Minibinder substitutions against an HTH arsR-type domain-containing protein

The surface this binder covers is one face of a helix, lined with tyrosines, leucines and isoleucines, together with a neighboring loop where a phenylalanine sits among charged residues. It belongs to an HTH arsR-type domain-containing protein from Candidatus Woesearchaeota. All structures and binding effects here are computed estimates, untested by experiment.

The target sequence is: MRCKIKGVVHKKIHSNYKKYINKLIFLNIMPEQLSSFRIVFGNTPTVKVLDFLLEHREFDYSLTEIARNADVGWSTLYQFWPGFVKLGLVKKTRNIGRATLYKLDEKNSLVKGLIELDRKVSEVMVEKELSKRSFVKVKH

The starting 92-residue minibinder is: PLTLDEAFEKALRLFNENDSNGVHAVAVELMKQGQYDDVVEVFKRLFDETSDFEKIYNIVVAVVRKASIEFGKRLTGELIEHLKELEKEANQ

Computed backbone of the complex, before any changes:
Amino acid sequence: MRCKIKGVVHKKIHSNYKKYINKLIFLNIMPEQLSSFRIVFGNTPTVKVLDFLLEHREFDYSLTEIARNADVGWSTLYQFWPGFVKLGLVKKTRNIGRATLYKLDEKNSLVKGLIELDRKVSEVMVEKELSKRSFVKVKH
Amino acid sequence: PLTLDEAFEKALRLFNENDSNGVHAVAVELMKQGQYDDVVEVFKRLFDETSDFEKIYNIVVAVVRKASIEFGKRLTGELIEHLKELEKEANQ
Repeated sequence: MRCKIKGVVHKKIHSNYKKYINKLIFLNIMPEQLSSFRIVFGNTPTVKVLDFLLEHREFDYSLTEIARNADVGWSTLYQFWPGFVKLGLVKKTRNIGRATLYKLDEKNSLVKGLIELDRKVSEVMVEKELSKRSFVKVKH
Repeated sequence: PLTLDEAFEKALRLFNENDSNGVHAVAVELMKQGQYDDVVEVFKRLFDETSDFEKIYNIVVAVVRKASIEFGKRLTGELIEHLKELEKEANQ
């Protein structure tokens, strides 16, 4: 019978614990603020949709849901969506009834670059926020 | 209402099926039932039992956006401490 050490290490998996600790710290400090991606690149309709898709990478959505959640008008979304498809930024995942669902195509090199950039911007924002908070005390 | 073990078993199955919408829905249902401790434990166990931390994190983001500010801070705070413990164990 194999002797088990209690916990998670019987699978040697390359994990970046510091990366995810830092991402969770940012989410803890600023749970409802504007994303770091939009702070850097602005609040234009294309950036709002990219930011929504980057922040919800594990989910797929219909175009109607994307427009609603990103707060972008339908006509505006239809103007640039074919460009996202042509660049391979998005992929069709499944159909539910009459709706086609989409998400970012993480195999695409541009998408990989966007994900890494978003990560780096978030790390910088966490570092700056923690520096500010180290001098704040709460008194009764 | 689901027990913690039933909720985790369902969440793990959906996670392994790459159905992140389903995992998110389990967490939302637990919150609707007031089972906030169980939400925290489901995500701790997902970090313990799986290796795709990016996928877990992205689902946590969606849960925090649905939660009250108070619970969102509790959830992320408990997961931070859990990951620090995992990091210490991995460095031993």

Binder helix 5 runs along the target helix from Y17 to N28, binder helix 2 meets target loop residues E58 and F59, and binder helix 4 spans both patches. Each mutant is compared with the parent, the best design so far, and every substitution is in the binder.

We begin with A90Q in helix 5, where alanine rests against target Y17. According to the structural model, binding is essentially unaffected, so the parent stays. Glutamine keeps that contact and hydrogen bonds to the backbone of target H14, but so near the edge of the interface it may merely replace a bond to water.

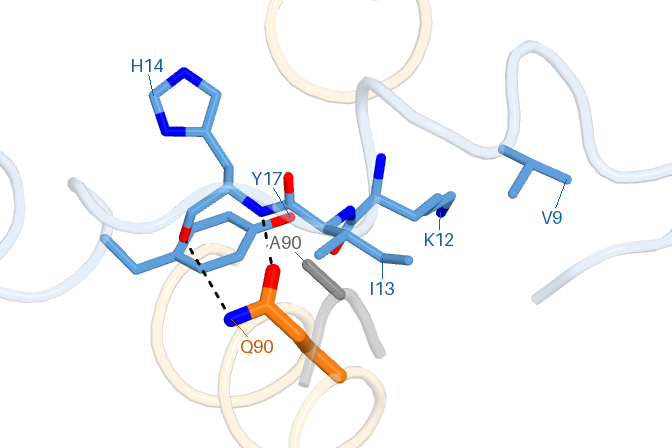
A90Q, with the old side chain gray, the new one orange, and target residues including H14 and Y17 blue. The close-ups each come from a single predicted structure, whose polar contacts are dashed; only those that persist from model to model count as bonds in the text.

V61T changes a helix 4 valine that grazes target L27 and E55. With it in place, the target is predicted to be engaged about as well as by the parent, and valine stays. Threonine sits more closely against target L27, but its similar size probably makes the exchange inconsequential.

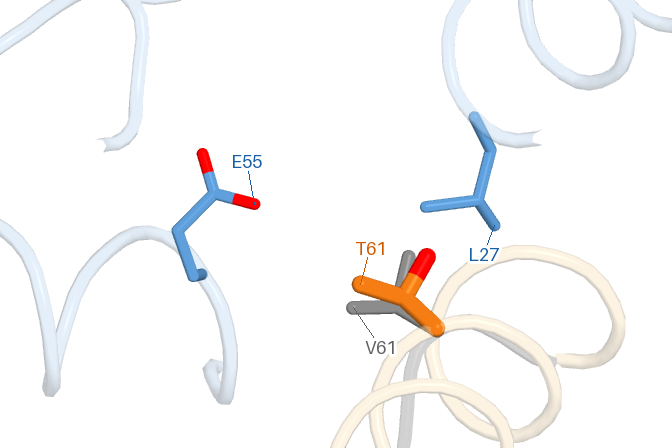
V61T beside target L27 and E55.

The next mutant combines D48Y, V64A and I80V. D48 in helix 3 skims target V8, V64 in helix 4 touches target L27, and I80 in helix 5 lies on target L24 and I25. The computed outcome is no real change in binding, and none is kept. Tyrosine only brushes target V9, alanine nearly loses target L27, and valine preserves both of isoleucine's partners. This patch seems to tolerate some trimming.

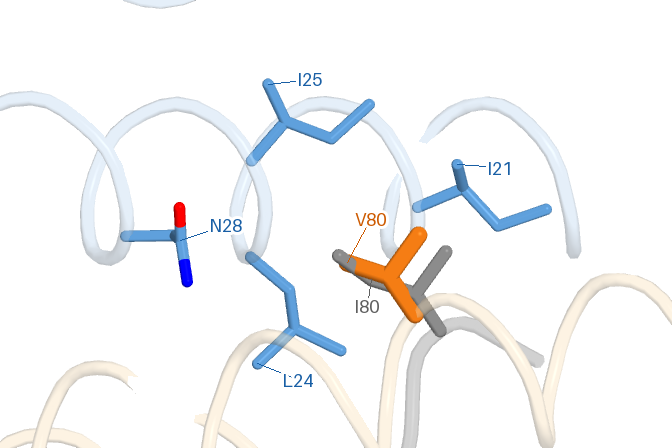
I80V among target I21, L24, I25 and N28.

V64P, G77D and E87V come together. V64 touches target L27, while in helix 5 G77 grazes target N28, and E87 leans on target Y17 and forms a salt bridge with target K18. Incorporating them is expected to reduce affinity sharply, so the parent stands. The mutant cannot be placed reliably, leaving its contacts unknown. Proline, which disrupts a helix's backbone hydrogen bonds, is a plausible cause, though it is not tested alone.

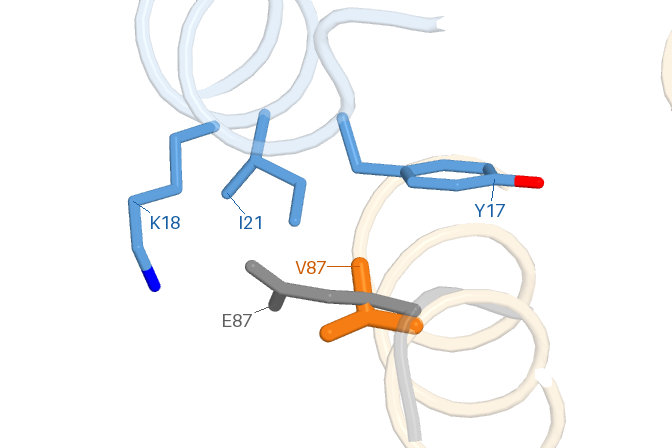
E87V laid onto the parent's pose, near target Y17, K18 and I21.

Now take E17Q, V61T and I80T. E17 in helix 1 has no steady partner, V61 skims target L27 and E55, and I80 covers target L24 and I25. Introduced into the parent, they produce no net change in predicted binding and are set aside. Q17 remains uninvolved and T61 meets target L27. T80 loses target L24, but binder L79 picks it up, which may compensate.

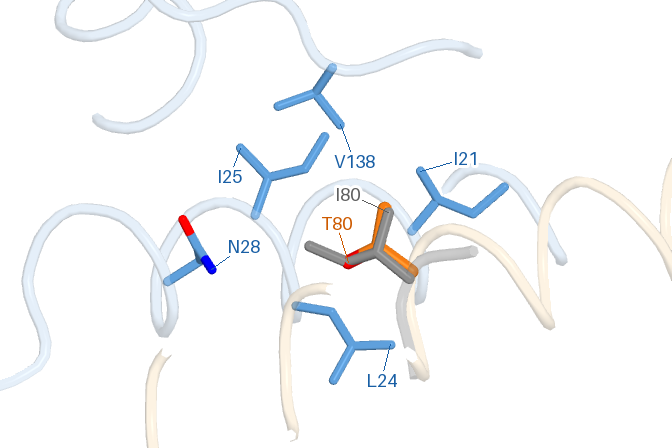
I80T with target I21, L24, I25 and N28.

G77S adds a side chain where glycine only just reaches target N28. This mutant's modeled binding is on par with the parent's, so glycine stays. Serine hydrogen bonds to target N28, while binder I69 loses target E32. The new bond perhaps only repays the cost of taking a hydroxyl out of water.

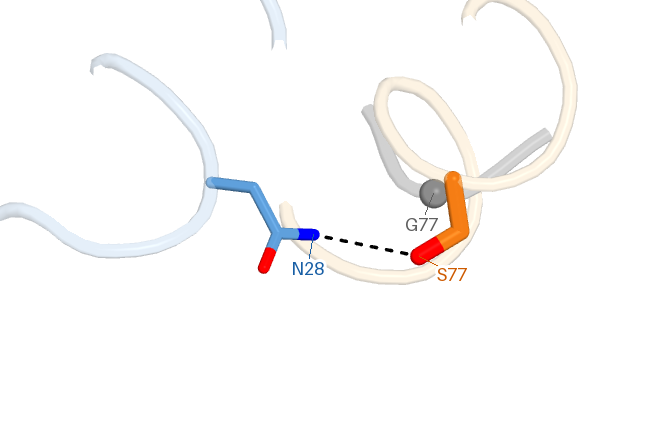
G77S next to target N28.

Y57L replaces a helix 4 tyrosine nestled against target Y20, K23 and L24. According to the structural model, it greatly increases binding, and this mutant becomes the parent. Leucine keeps the same partners, but the binder shifts: its V61 now meets target E55, its I69 target P31, and its T76 target L24. Binder E54 gives up hydrogen bonding to target Y20, and binder S20 leaves target F59. The smaller side chain probably lets the helices settle better, a reminder that a substitution can act well beyond its own neighbors.

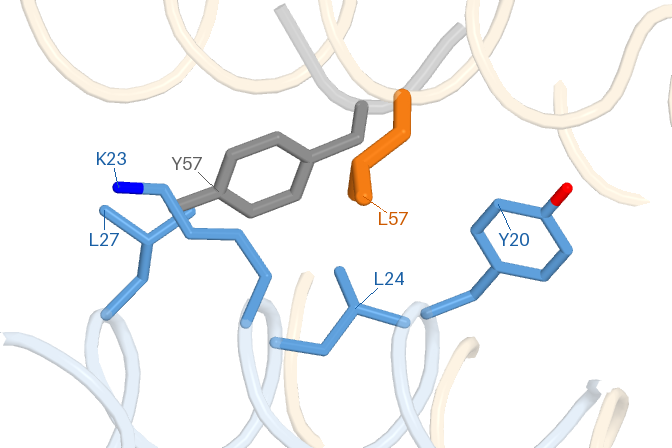
Y57L among target Y20, K23, L24 and L27.

A90E changes an alanine that now only brushes target K11 and Y17. With it in place, the target is predicted to be held about as well as by the parent, which is retained. Glutamate lies against target Y17 and hydrogen bonds to it and to the backbone of target H14. As with glutamine, polar bonds at this edge seem to buy little.

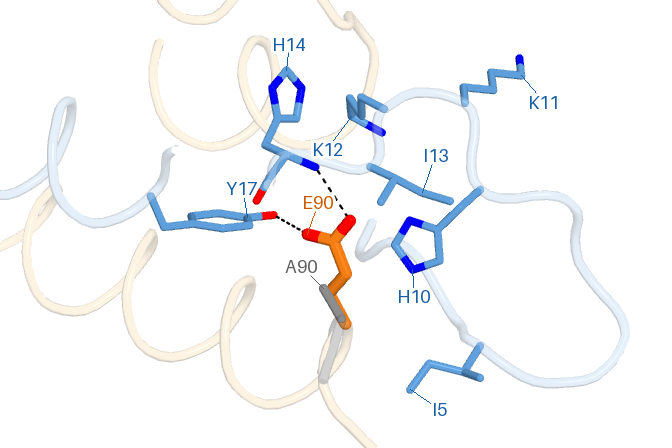
A90E near target K11, H14 and Y17.

E87M replaces a glutamate that, in this parent, rests on target Y17. The modeled outcome is no real change in binding, and glutamate stays. Methionine spreads over target I13, H14 and Y17, but binder F53 and L86 lose that tyrosine. These and other exchanges of contacts apparently cancel.

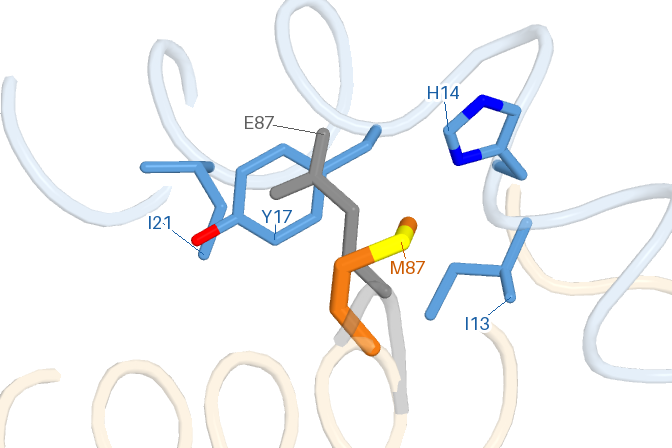
E87M with target I13, H14, Y17 and I21.

Next come L57F, R65K and E89A. L57 touches target Y20, K23 and L24. R65 in helix 4 forms a salt bridge with target E55 and lies against target L34, hydrogen bonding to its backbone. E89 in helix 5 has no steady partner. Incorporating the three is predicted to reduce affinity greatly, and they are dropped. Phenylalanine keeps leucine's partners, lysine keeps only the salt bridge, A89 stays uninvolved, and binder V61 loses target E55. Restoring a ring may undo the fit leucine allowed, although losing arginine could also contribute.

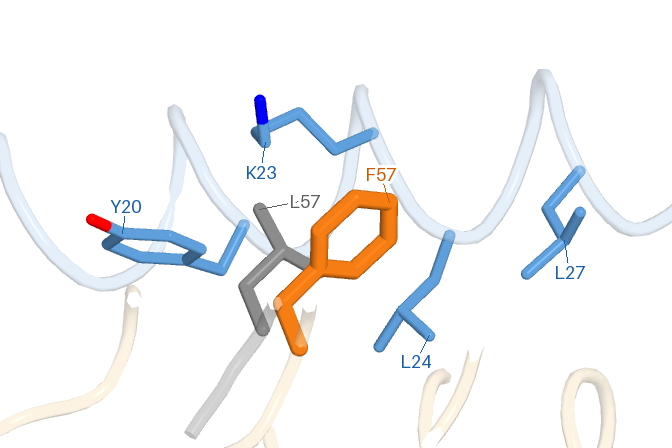
L57F among target Y20, K23, L24 and L27.

Another mutant carries E54D, R65K and I80V. E54 in helix 4 touches target Y20 and pairs with target R57, R65 holds target L34 and E55, and I80 covers target L24 and I25. Introduced into the parent, they produce a large loss in computed binding and are not kept. Aspartate pairs with target K19 instead and hydrogen bonds to target Y20, lysine merely rests on target L34, and valine keeps its partners. Losing the original salt bridges likely outweighs contacts gained elsewhere, but the effects cannot be separated.

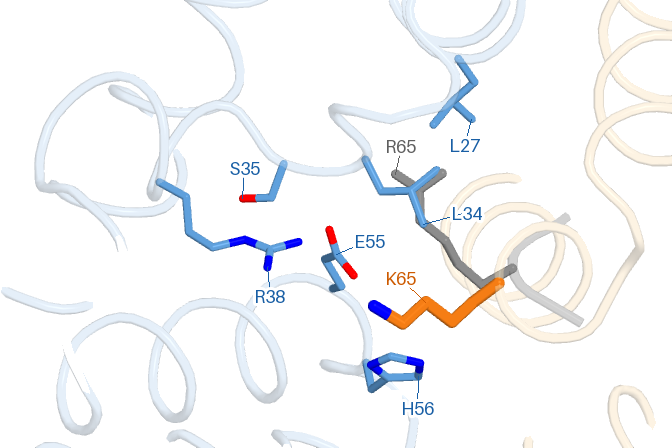
R65K near target L34, S35 and E55.

E49N removes a charge in helix 3, at a position without lasting target contact. This mutant's predicted binding matches that of the parent, which stays. Asparagine only grazes target K6, probably too lightly to matter.

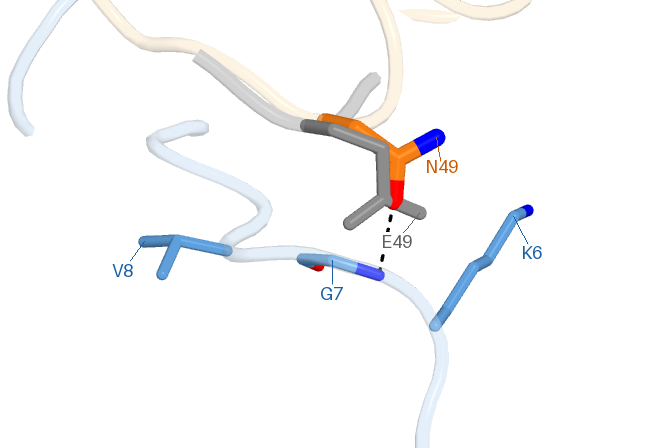
E49N beside target K6, G7 and V8.

E89R reverses the charge of another residue with no steady partner. According to the structural model, it leaves binding about the same, and it is not adopted. Arginine finds no partner either, which presumably explains the indifference.

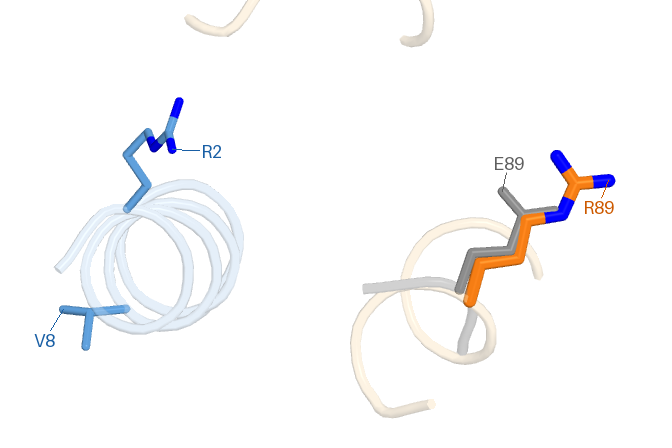
E89R with target R2 and V8.

S20E, N21F and I80L involve both patches. In helix 2, S20 hydrogen bonds to target E58 and N21 touches target F59, while I80 lies on target L24 and I25. With these in place, the target is predicted to be engaged far worse than by the parent, which stands. No dependable arrangement emerges, so contacts cannot explain the loss. Glutamate might repel target E58, phenylalanine might crowd the loop, and leucine's share is unknown.

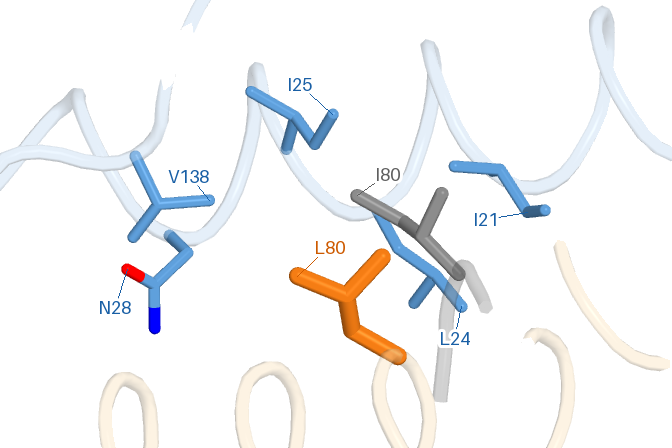
I80L among target I21, L24, I25 and N28.

Consider N18D, L83Y and A90Q. N18 sits in a loop without steady target contact, L83 in helix 5 lies on target I21 and L24, and A90 skims target K11 and Y17. The predicted outcome is a gain in binding, and all three pass into the parent. Y83 rests on target Y17, D18 remains uninvolved, and Q90 brushes target H10, I13 and H14. Some contacts lapse, including binder S20's hydrogen bond to target E58, while binder S20, I59 and V60 gain target F59, E58 and L24 respectively. The aromatic pairing is an appealing explanation, but no mutant isolates it.

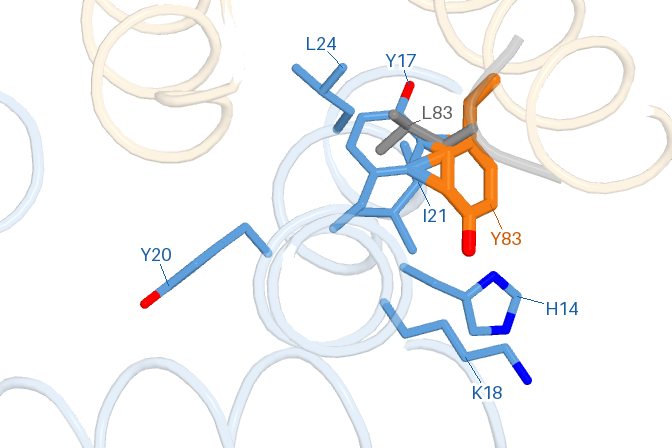
L83Y near target Y17, I21 and L24.

T50V, A62G and E87Q follow. Loop residue T50 has no steady partner, A62 in helix 4 touches target F59, and E87 pairs with target K18. Incorporating them is expected to reduce affinity, so the parent is kept. V50 stays uninvolved, glycine scarcely reaches target H56 and F59, and glutamine trades the salt bridge for contact with target Y17. Thinner packing, a more flexible helix and the missing charge pair could each contribute.

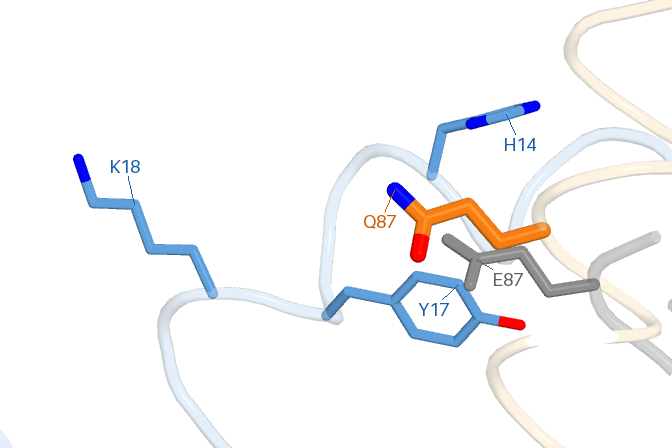
E87Q with target H14, Y17 and K18.

The best design overall carries N18D, Y57L, L83Y and A90Q, and is predicted to bind far better than the starting design. Its sequence is: PLTLDEAFEKALRLFNEDDSNGVHAVAVELMKQGQYDDVVEVFKRLFDETSDFEKILNIVVAVVRKASIEFGKRLTGELIEHYKELEKEQNQ

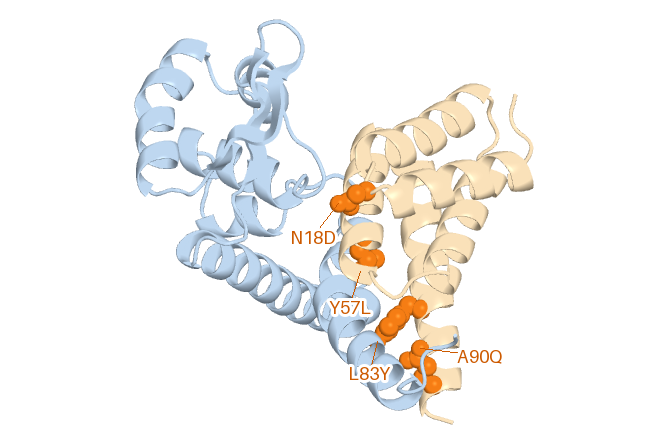
The final complex, with the target pale blue, the binder pale orange, and side chains that differ from the start as orange spheres.

The predictions favor a binder that lays well-fitted hydrophobic side chains along the target helix. The clearest preference is leucine over tyrosine at binder position 57, against target Y20 and L24. Binder V60, V61, V64 and I80 extend that surface over target L24, I25 and L27, with some tolerance for smaller or mildly polar residues among the last three. Aromatic binder residues F47, F53 and Y83 gather around target Y17, while binder S20, H24, I59 and A62 cover target F59.

Around this core, the favored design pairs its E54 with target R57, R65 with target E55 and E87 with target K18, and hydrogen bonds its N58 to target E58 and T76 to target N28. Extra polar bonds from binder positions 77 or 90 bring no predicted gain alone. The predictions caution against phenylalanine at binder position 57, shorter charged residues at 54 and 65, proline or glycine within helix 4, and acidic or bulky replacements at 20 and 21, although each of these warnings rests on substitutions made in combination.